# A Helical Minibinder on the Sheet of CyaY

## The starting design and how it sits

Our target is CyaY, the bacterial relative of frataxin, a protein tied to iron-sulfur cluster assembly. The binder is a 65-residue helical minibinder. Everything here was computed, structures and outcomes alike; nobody has measured binding, so every verdict is a prediction.

Target, CyaY: MNNAEYIEIAEALYEVIEDTLDNWSEPNGVALDYENASGVLTIDCEDTNTQVIISRQQATHQIWVAAKSGGFHLVHDDKVWRCTKTDETLGELLSRTCTEQSSADVSFHHVDNVMDD

Binder, starting design: PISDEEFRKELAAFLLILRVFKRQGNSPEEVYSFAQKYLKALKENGISEEAVEIARETIERVLSQ

In the model, the binder laid its first two helices across the target's β-sheet. From helix 1, the binder's Phe14 rested on the target's Trp64, Ile17 and Val20 reached Ile53, and Phe21 covered Ala66 and the glycines at 70 and 71. Glu10 held the stretch from Gln57 to Ala59. From helix 2, the binder's Phe34 and Tyr38 also met Trp64. Helix 3 stayed behind, away from the target.

## Around Trp64

The first mutant carried Phe14 to Thr, Tyr38 to Leu, Ala41 to Thr and Leu42 to Ser. In the template, Phe14 packed against the target's Trp64, while Tyr38 packed there too and hydrogen-bonded to Gln57. Ala41 and Leu42 sat only at the margin, near Thr60. Honestly, this mutant looked like a large step backward in the predictions, and the template stayed. The model could not place it reliably, so there are no new contacts to read. Losing two aromatic side chains beside a tryptophan probably hurt, but the four changes came together.

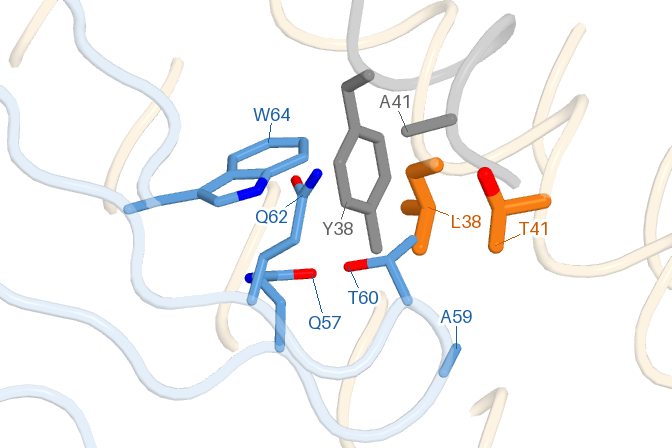
Tyr38 to Leu and Ala41 to Thr near the target's Gln57, Ala59, Thr60, Gln62 and Trp64, with old side chains in gray, new ones in orange and target residues in blue. Each close-up shows one of several predicted models, with close polar atoms joined by dashes; the discussion ignores those that don't recur across predictions.

Next came Lys37 to Asp, alone. This helix 2 lysine made only marginal contact with the target's Trp64. The Lys37 to Asp variant was predicted to bind the target better, and it became the template. Asp37 now packed against Trp64 and His73, and the neighbouring Ala41 settled on Trp64 as well. A shorter, acidic side chain may simply suit the place beside that histidine better than a long, positive one.

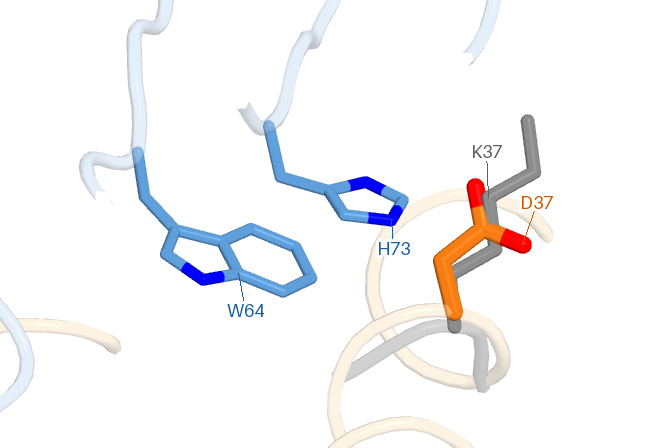
Lys37 to Asp beside the target's Trp64 and His73.

## The stretch from Gln57 to Ala59

The next mutant combined Glu10 to Val, Asn45 to Glu and Ile47 to Tyr. Glu10 packed on the target's Gln57 and Gln58, its side chain hydrogen-bonded to the backbone of Gln58 and Ala59, and its own backbone bonded to Gln57. Asn45 lay on Thr60, and Ile47 on Ala59. Of the two, the template and this mutant, the predicted better binder was the template, which we kept. Val10 retained only the backbone bond to Gln57. Glu45 added a hydrogen bond to His61, and Tyr47 one to the backbone of Ala59. A nonpolar valine cannot replace the acid's hydrogen bonds, which may explain the loss, though the changes were not separated.

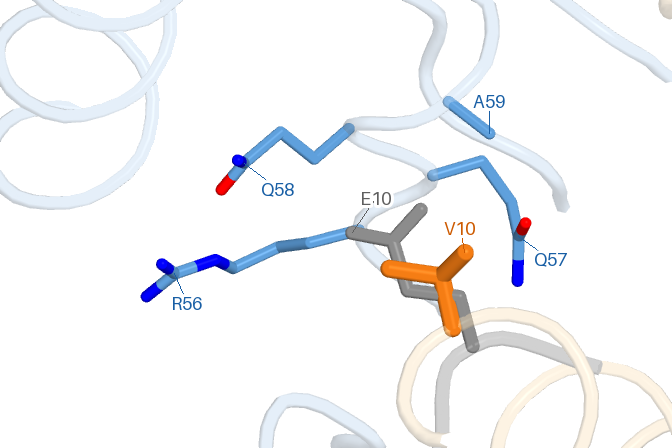
Glu10 to Val near the target's Arg56, Gln57, Gln58 and Ala59.

Then the same position again: Glu10 to Asp, with the glutamate's contacts as just described. Should this change be made, the computation said, recognition of the target would improve; Asp10 went into the template. Its listed contacts matched those of Glu10, so they do not explain the gain. All we can say is that the acid was kept on a shorter side chain.

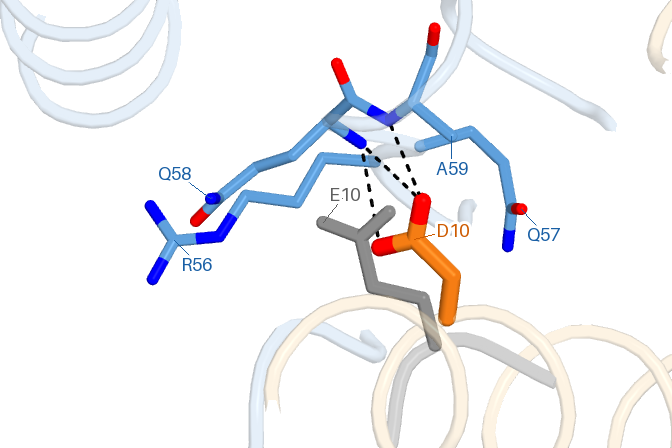
Glu10 to Asp near the target's Arg56, Gln57, Gln58 and Ala59.

## Across the sheet and along its edge

Val20 to Ala came next, on helix 1, where the valine packed against the target's Ile53. Honestly, the mutant looked like a wash in the predictions, and the template kept its valine. Ala20 still touched Ile53, though the binder's Ile17 let go of Ala66. Even a small nonpolar side chain seems to be enough here.

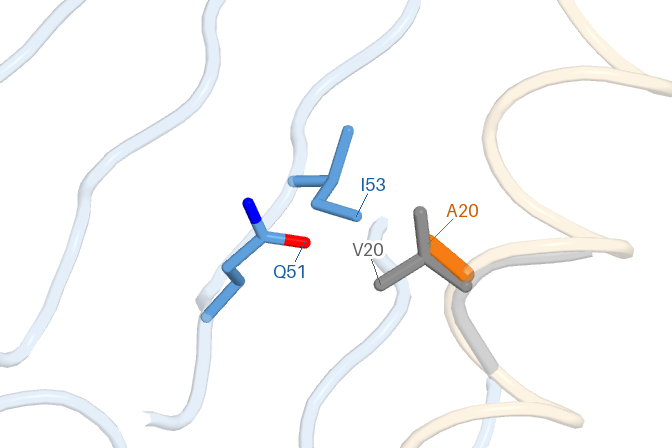
Val20 to Ala near the target's Gln51 and Ile53.

Ile2 to Val was a change in the loop before helix 1, where the isoleucine sat on the target's Ala59. The variant was predicted to bind about as well as the template, which stayed as it was. Val2 kept the Ala59 contact, and the binder's Glu6 picked up Gln58. The two side chains are both nonpolar and close in size, so a small effect is no surprise.

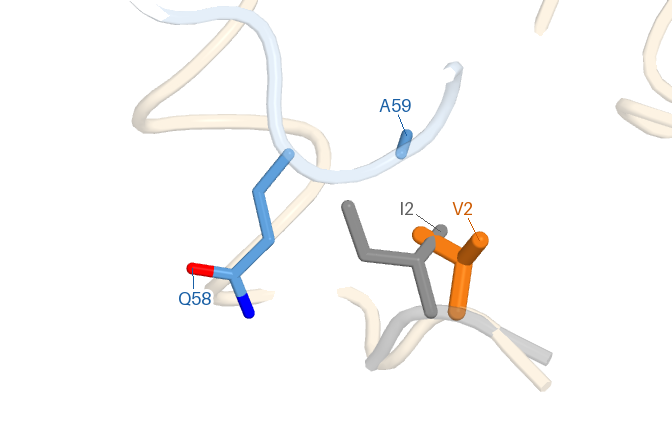
Ile2 to Val near the target's Gln58 and Ala59.

Asn45 to Ala was at the end of helix 2, where the asparagine packed on the target's Thr60. Of the two, template and variant, neither was the better predicted binder, so Asn45 stayed. Ala45 still packed on Thr60, which suggests that the polar group contributed little.

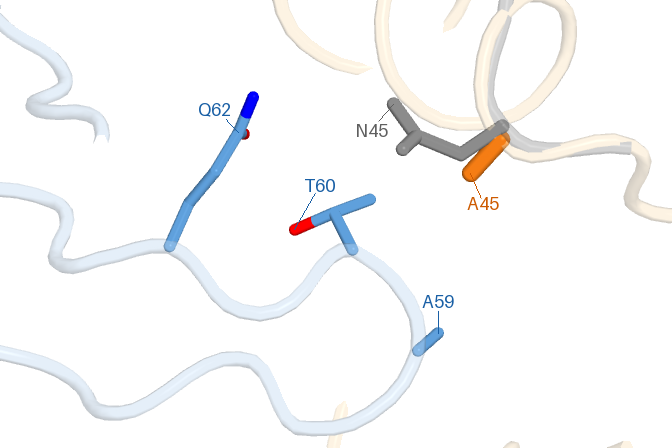
Asn45 to Ala near the target's Ala59, Thr60 and Gln62.

Ile17 to Leu was a change in the middle of helix 1. The isoleucine covered the target's Ile53, Ser55, Trp64 and Ala66. Should it be made, recognition was expected to continue unaltered, and the template kept Ile17. Leu17 held all of those contacts and added Val65, while the binder's Leu16 reached Val40. Swapping one branched nonpolar side chain for another of the same size probably changed little.

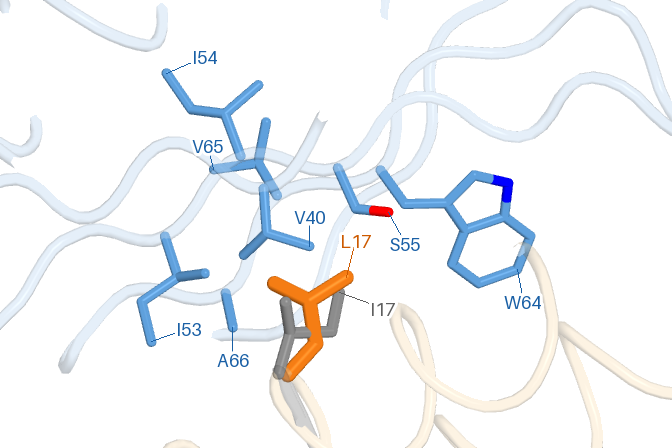
Ile17 to Leu near the target's Val40, Ile53, Ile54, Ser55, Trp64, Val65 and Ala66.

## Toward the glycines, and the far helix

The next mutant joined Glu6 to Ala, Lys9 to Gln, Phe21 to Met and Gln36 to Glu. Phe21 packed on the target's Ala66, Gly70 and Gly71, and Glu6 sat at the margin of Gln58. Lys9 and Gln36 had no steady contact. Honestly, this mutant looked like an improvement in the predictions, and all four changes entered the template. Ala6 packed on Gln58 and Gln9 hydrogen-bonded to it. Met21 kept only Ala66, while the binder's Asn26 bonded to the backbone of Ala67 and Lys68. The new polar contacts may have helped, but no single change can be credited.

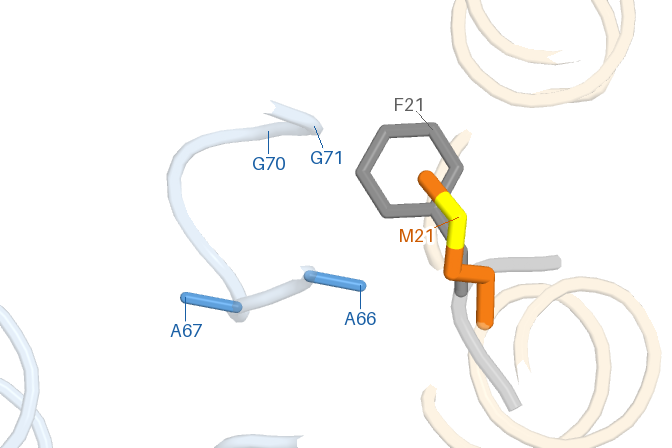
Phe21 to Met near the target's Ala66, Ala67, Gly70 and Gly71.

Glu57 to Arg was a change on helix 3, where the glutamate touched nothing on the target. The Glu57 to Arg variant was predicted to bind about as well, and the template stayed. Arg57 touched nothing either. Reversing a charge this far from the interface probably had little to act on.

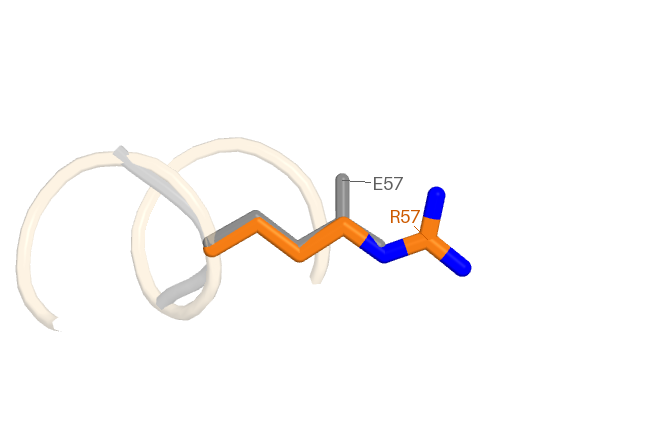
Glu57 to Arg, with no target residue close enough to be drawn.

Asn26 to Val altered the loop between helices 1 and 2, where the asparagine's side chain hydrogen-bonded to the backbone of the target's Ala67 and Lys68. Of the two, variant and template, neither was predicted to be better, and Asn26 stayed. Val26 only brushed those residues, and Leu16 lost Val40. Valine cannot make such hydrogen bonds, so they were probably worth little here.

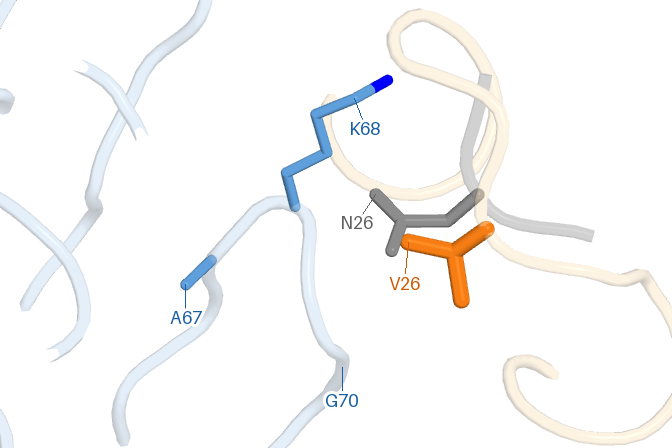
Asn26 to Val near the target's Ala67, Lys68 and Gly70.

## Gln57 to Ala59 once more

Asp10 to Ser tested the acid by itself. Asp10 packed on the target's Gln57 and Gln58 and held the backbone of Gln58 and Ala59, with its own backbone bonded to Gln57. Should this change be made, recognition was predicted to deteriorate, and the template kept Asp10. Ser10 retained just the backbone bond to Gln57. Nearby, the binder's Ile2 and Gln9 lost Gln58, and Ile47 lost Ala59. Serine is polar but uncharged, and the missing acid is the likeliest reason.

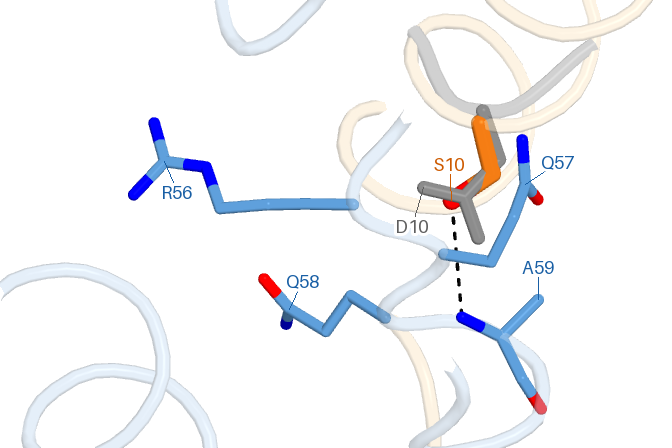
Asp10 to Ser near the target's Arg56, Gln57, Gln58 and Ala59.

## The centre of the sheet and its rim

Now Phe14 to Leu, Ile17 to Tyr, Asn26 to Glu and Phe34 to Tyr, together. Phe14 packed on the target's Trp64, Ile17 on Ile53 and Ser55, and Phe34 on Trp64, Gly71 and Phe72. Asn26 held the backbone of Ala67 and Lys68. Honestly, the mutant looked like a large step backward in the predictions, and the template stood. Tyr17 gained Val65 and Ala66, but Leu14 lost steady contact with the target, Tyr34 lost Phe72, and Glu26 only grazed Lys68. Asp37 also left Trp64, and Tyr38 dropped its bond to Gln57. Weaker cover over Trp64 is a plausible reason, but the changes were not separated.

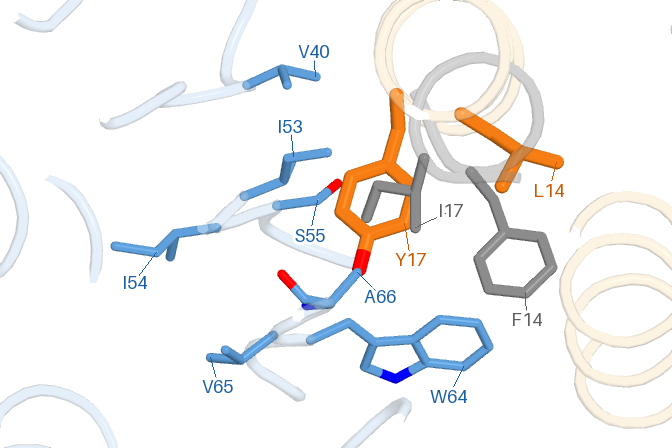
Ile17 to Tyr and Phe14 to Leu near the target's Val40, Ile53, Ile54, Ser55, Trp64, Val65 and Ala66.

The next mutant combined Ala13 to Gly, Ile17 to Leu and Asn26 to Val. Ala13 lay at the margin of Ser38, Val40, Ser55 and Gln57 on the target; Ile17 and Asn26 made the contacts just given. This variant was predicted to bind the target better, and its three changes joined the template. Leu17 now reached Trp64 and Ala66 as well, Val26 packed on Gly70, and the binder's Glu30 formed a salt bridge with Lys85. Greater nonpolar cover may have helped. The leucine and valine changes had each looked neutral alone, the leucine in an earlier template, so the gain belongs to the combination.

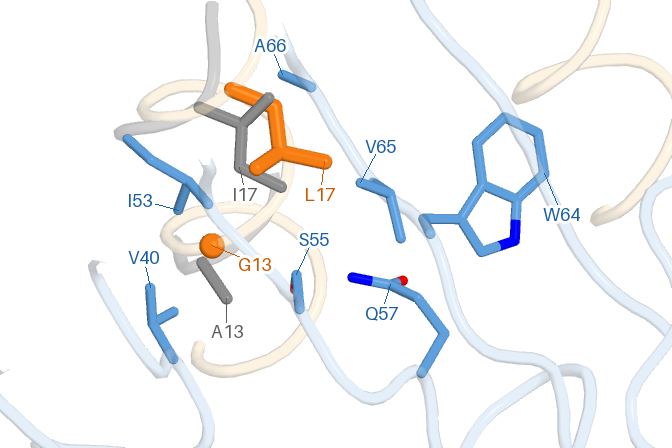
Ile17 to Leu and Ala13 to Gly near the target's Val40, Ile53, Ser55, Gln57, Trp64, Val65 and Ala66.

Then came Leu17 to Met, Val26 to Gln and Ala41 to Trp. Leu17 packed on the target's Ile53, Ser55, Trp64 and Ala66, Val26 on Gly70, and Ala41 on Trp64. Of the two, the predicted better binder was the template, so it stayed. Yet Met17 kept its contacts and added Val65, Gln26 bonded to the backbone of Lys68, and Trp41 reached Gln62, Trp64 and His73. Meanwhile, Asp37 lost Trp64 and Gln24 lost its backbone bond to Lys68. The bulky Trp41 may have disturbed its neighbours, but the contacts do not settle it.

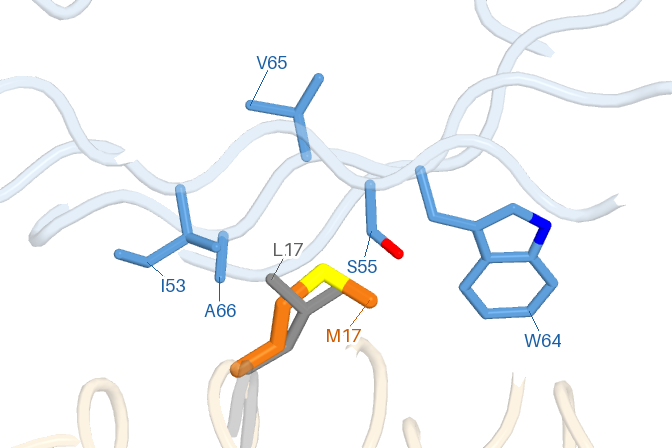
Leu17 to Met near the target's Ile53, Ser55, Trp64, Val65 and Ala66.

Leu16 to Val followed, on helix 1, where the leucine made marginal contact with the target's Val40 and Ile53. Should it be made, recognition was predicted to continue unaltered, and Leu16 stayed. Val16 packed on Ile53, while Gln9 lost Ser38. Both side chains are nonpolar, and this spot seems to tolerate either size.

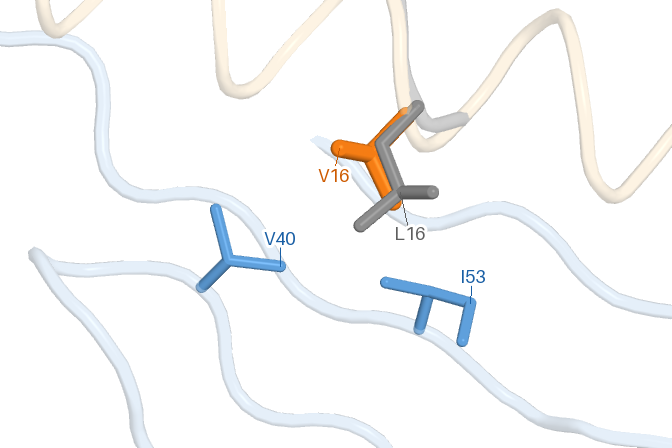
Leu16 to Val near the target's Val40 and Ile53.

Last, Phe14 to Met, alone, with the phenylalanine packed on the target's Trp64. Honestly, it looked like a wash in the predictions, and the template kept Phe14. Met14 still packed on Trp64, so a large nonpolar side chain may serve here even without a ring.

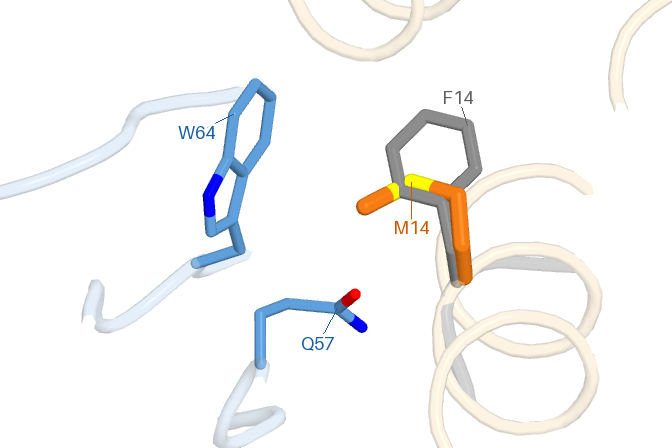
Phe14 to Met near the target's Gln57 and Trp64.

## The design we ended with

The best design was therefore the template that had taken in Gly13, Leu17 and Val26, on top of Asp37, Asp10, Ala6, Gln9, Met21 and Glu36. It was predicted to bind far better than the starting design.

Final design: PISDEAFRQDLAGFLLLLRVMKRQGVSPEEVYSFAEDYLKALKENGISEEAVEIARETIERVLSQ

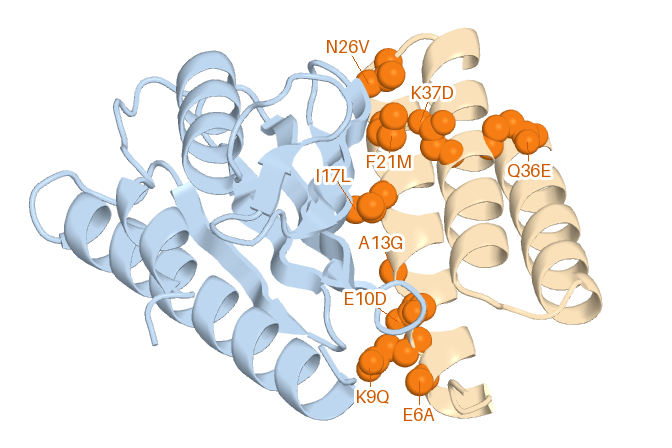
The whole final complex, with the target in pale blue, the binder in pale orange and the side chains that differ from the start as orange spheres.

## What this target wants from a binder

The predictions favor a nonpolar helix face over the target's Ile53, Trp64 and Ala66, with an acid at its edge. At binder position 14, Phe and Met served equally well; Thr and Leu appeared only in mutants that fell far behind, with other changes alongside. Keeping Phe34 and Tyr38 near Trp64 looks prudent, though neither was tested alone. At 17, Ile or Leu fits; Tyr and Met appeared only in losing combinations.

The clearest advice concerns position 10: keep an acid facing the Gln57 to Ala59 stretch, preferably Asp. Ser there was predicted to be worse by itself, and Val was worse in company. At 37, Asp was favored over Lys beside Trp64 and His73.

Positions 2, 16, 20 and 45 tolerated the modest changes tried, and 57 lies out of reach. At 26, Asn and Val looked equal when compared directly. Avoid stripping the aromatic cover from Trp64, and be wary of crowding position 41 with Trp, a caution that rests on one mixed mutant.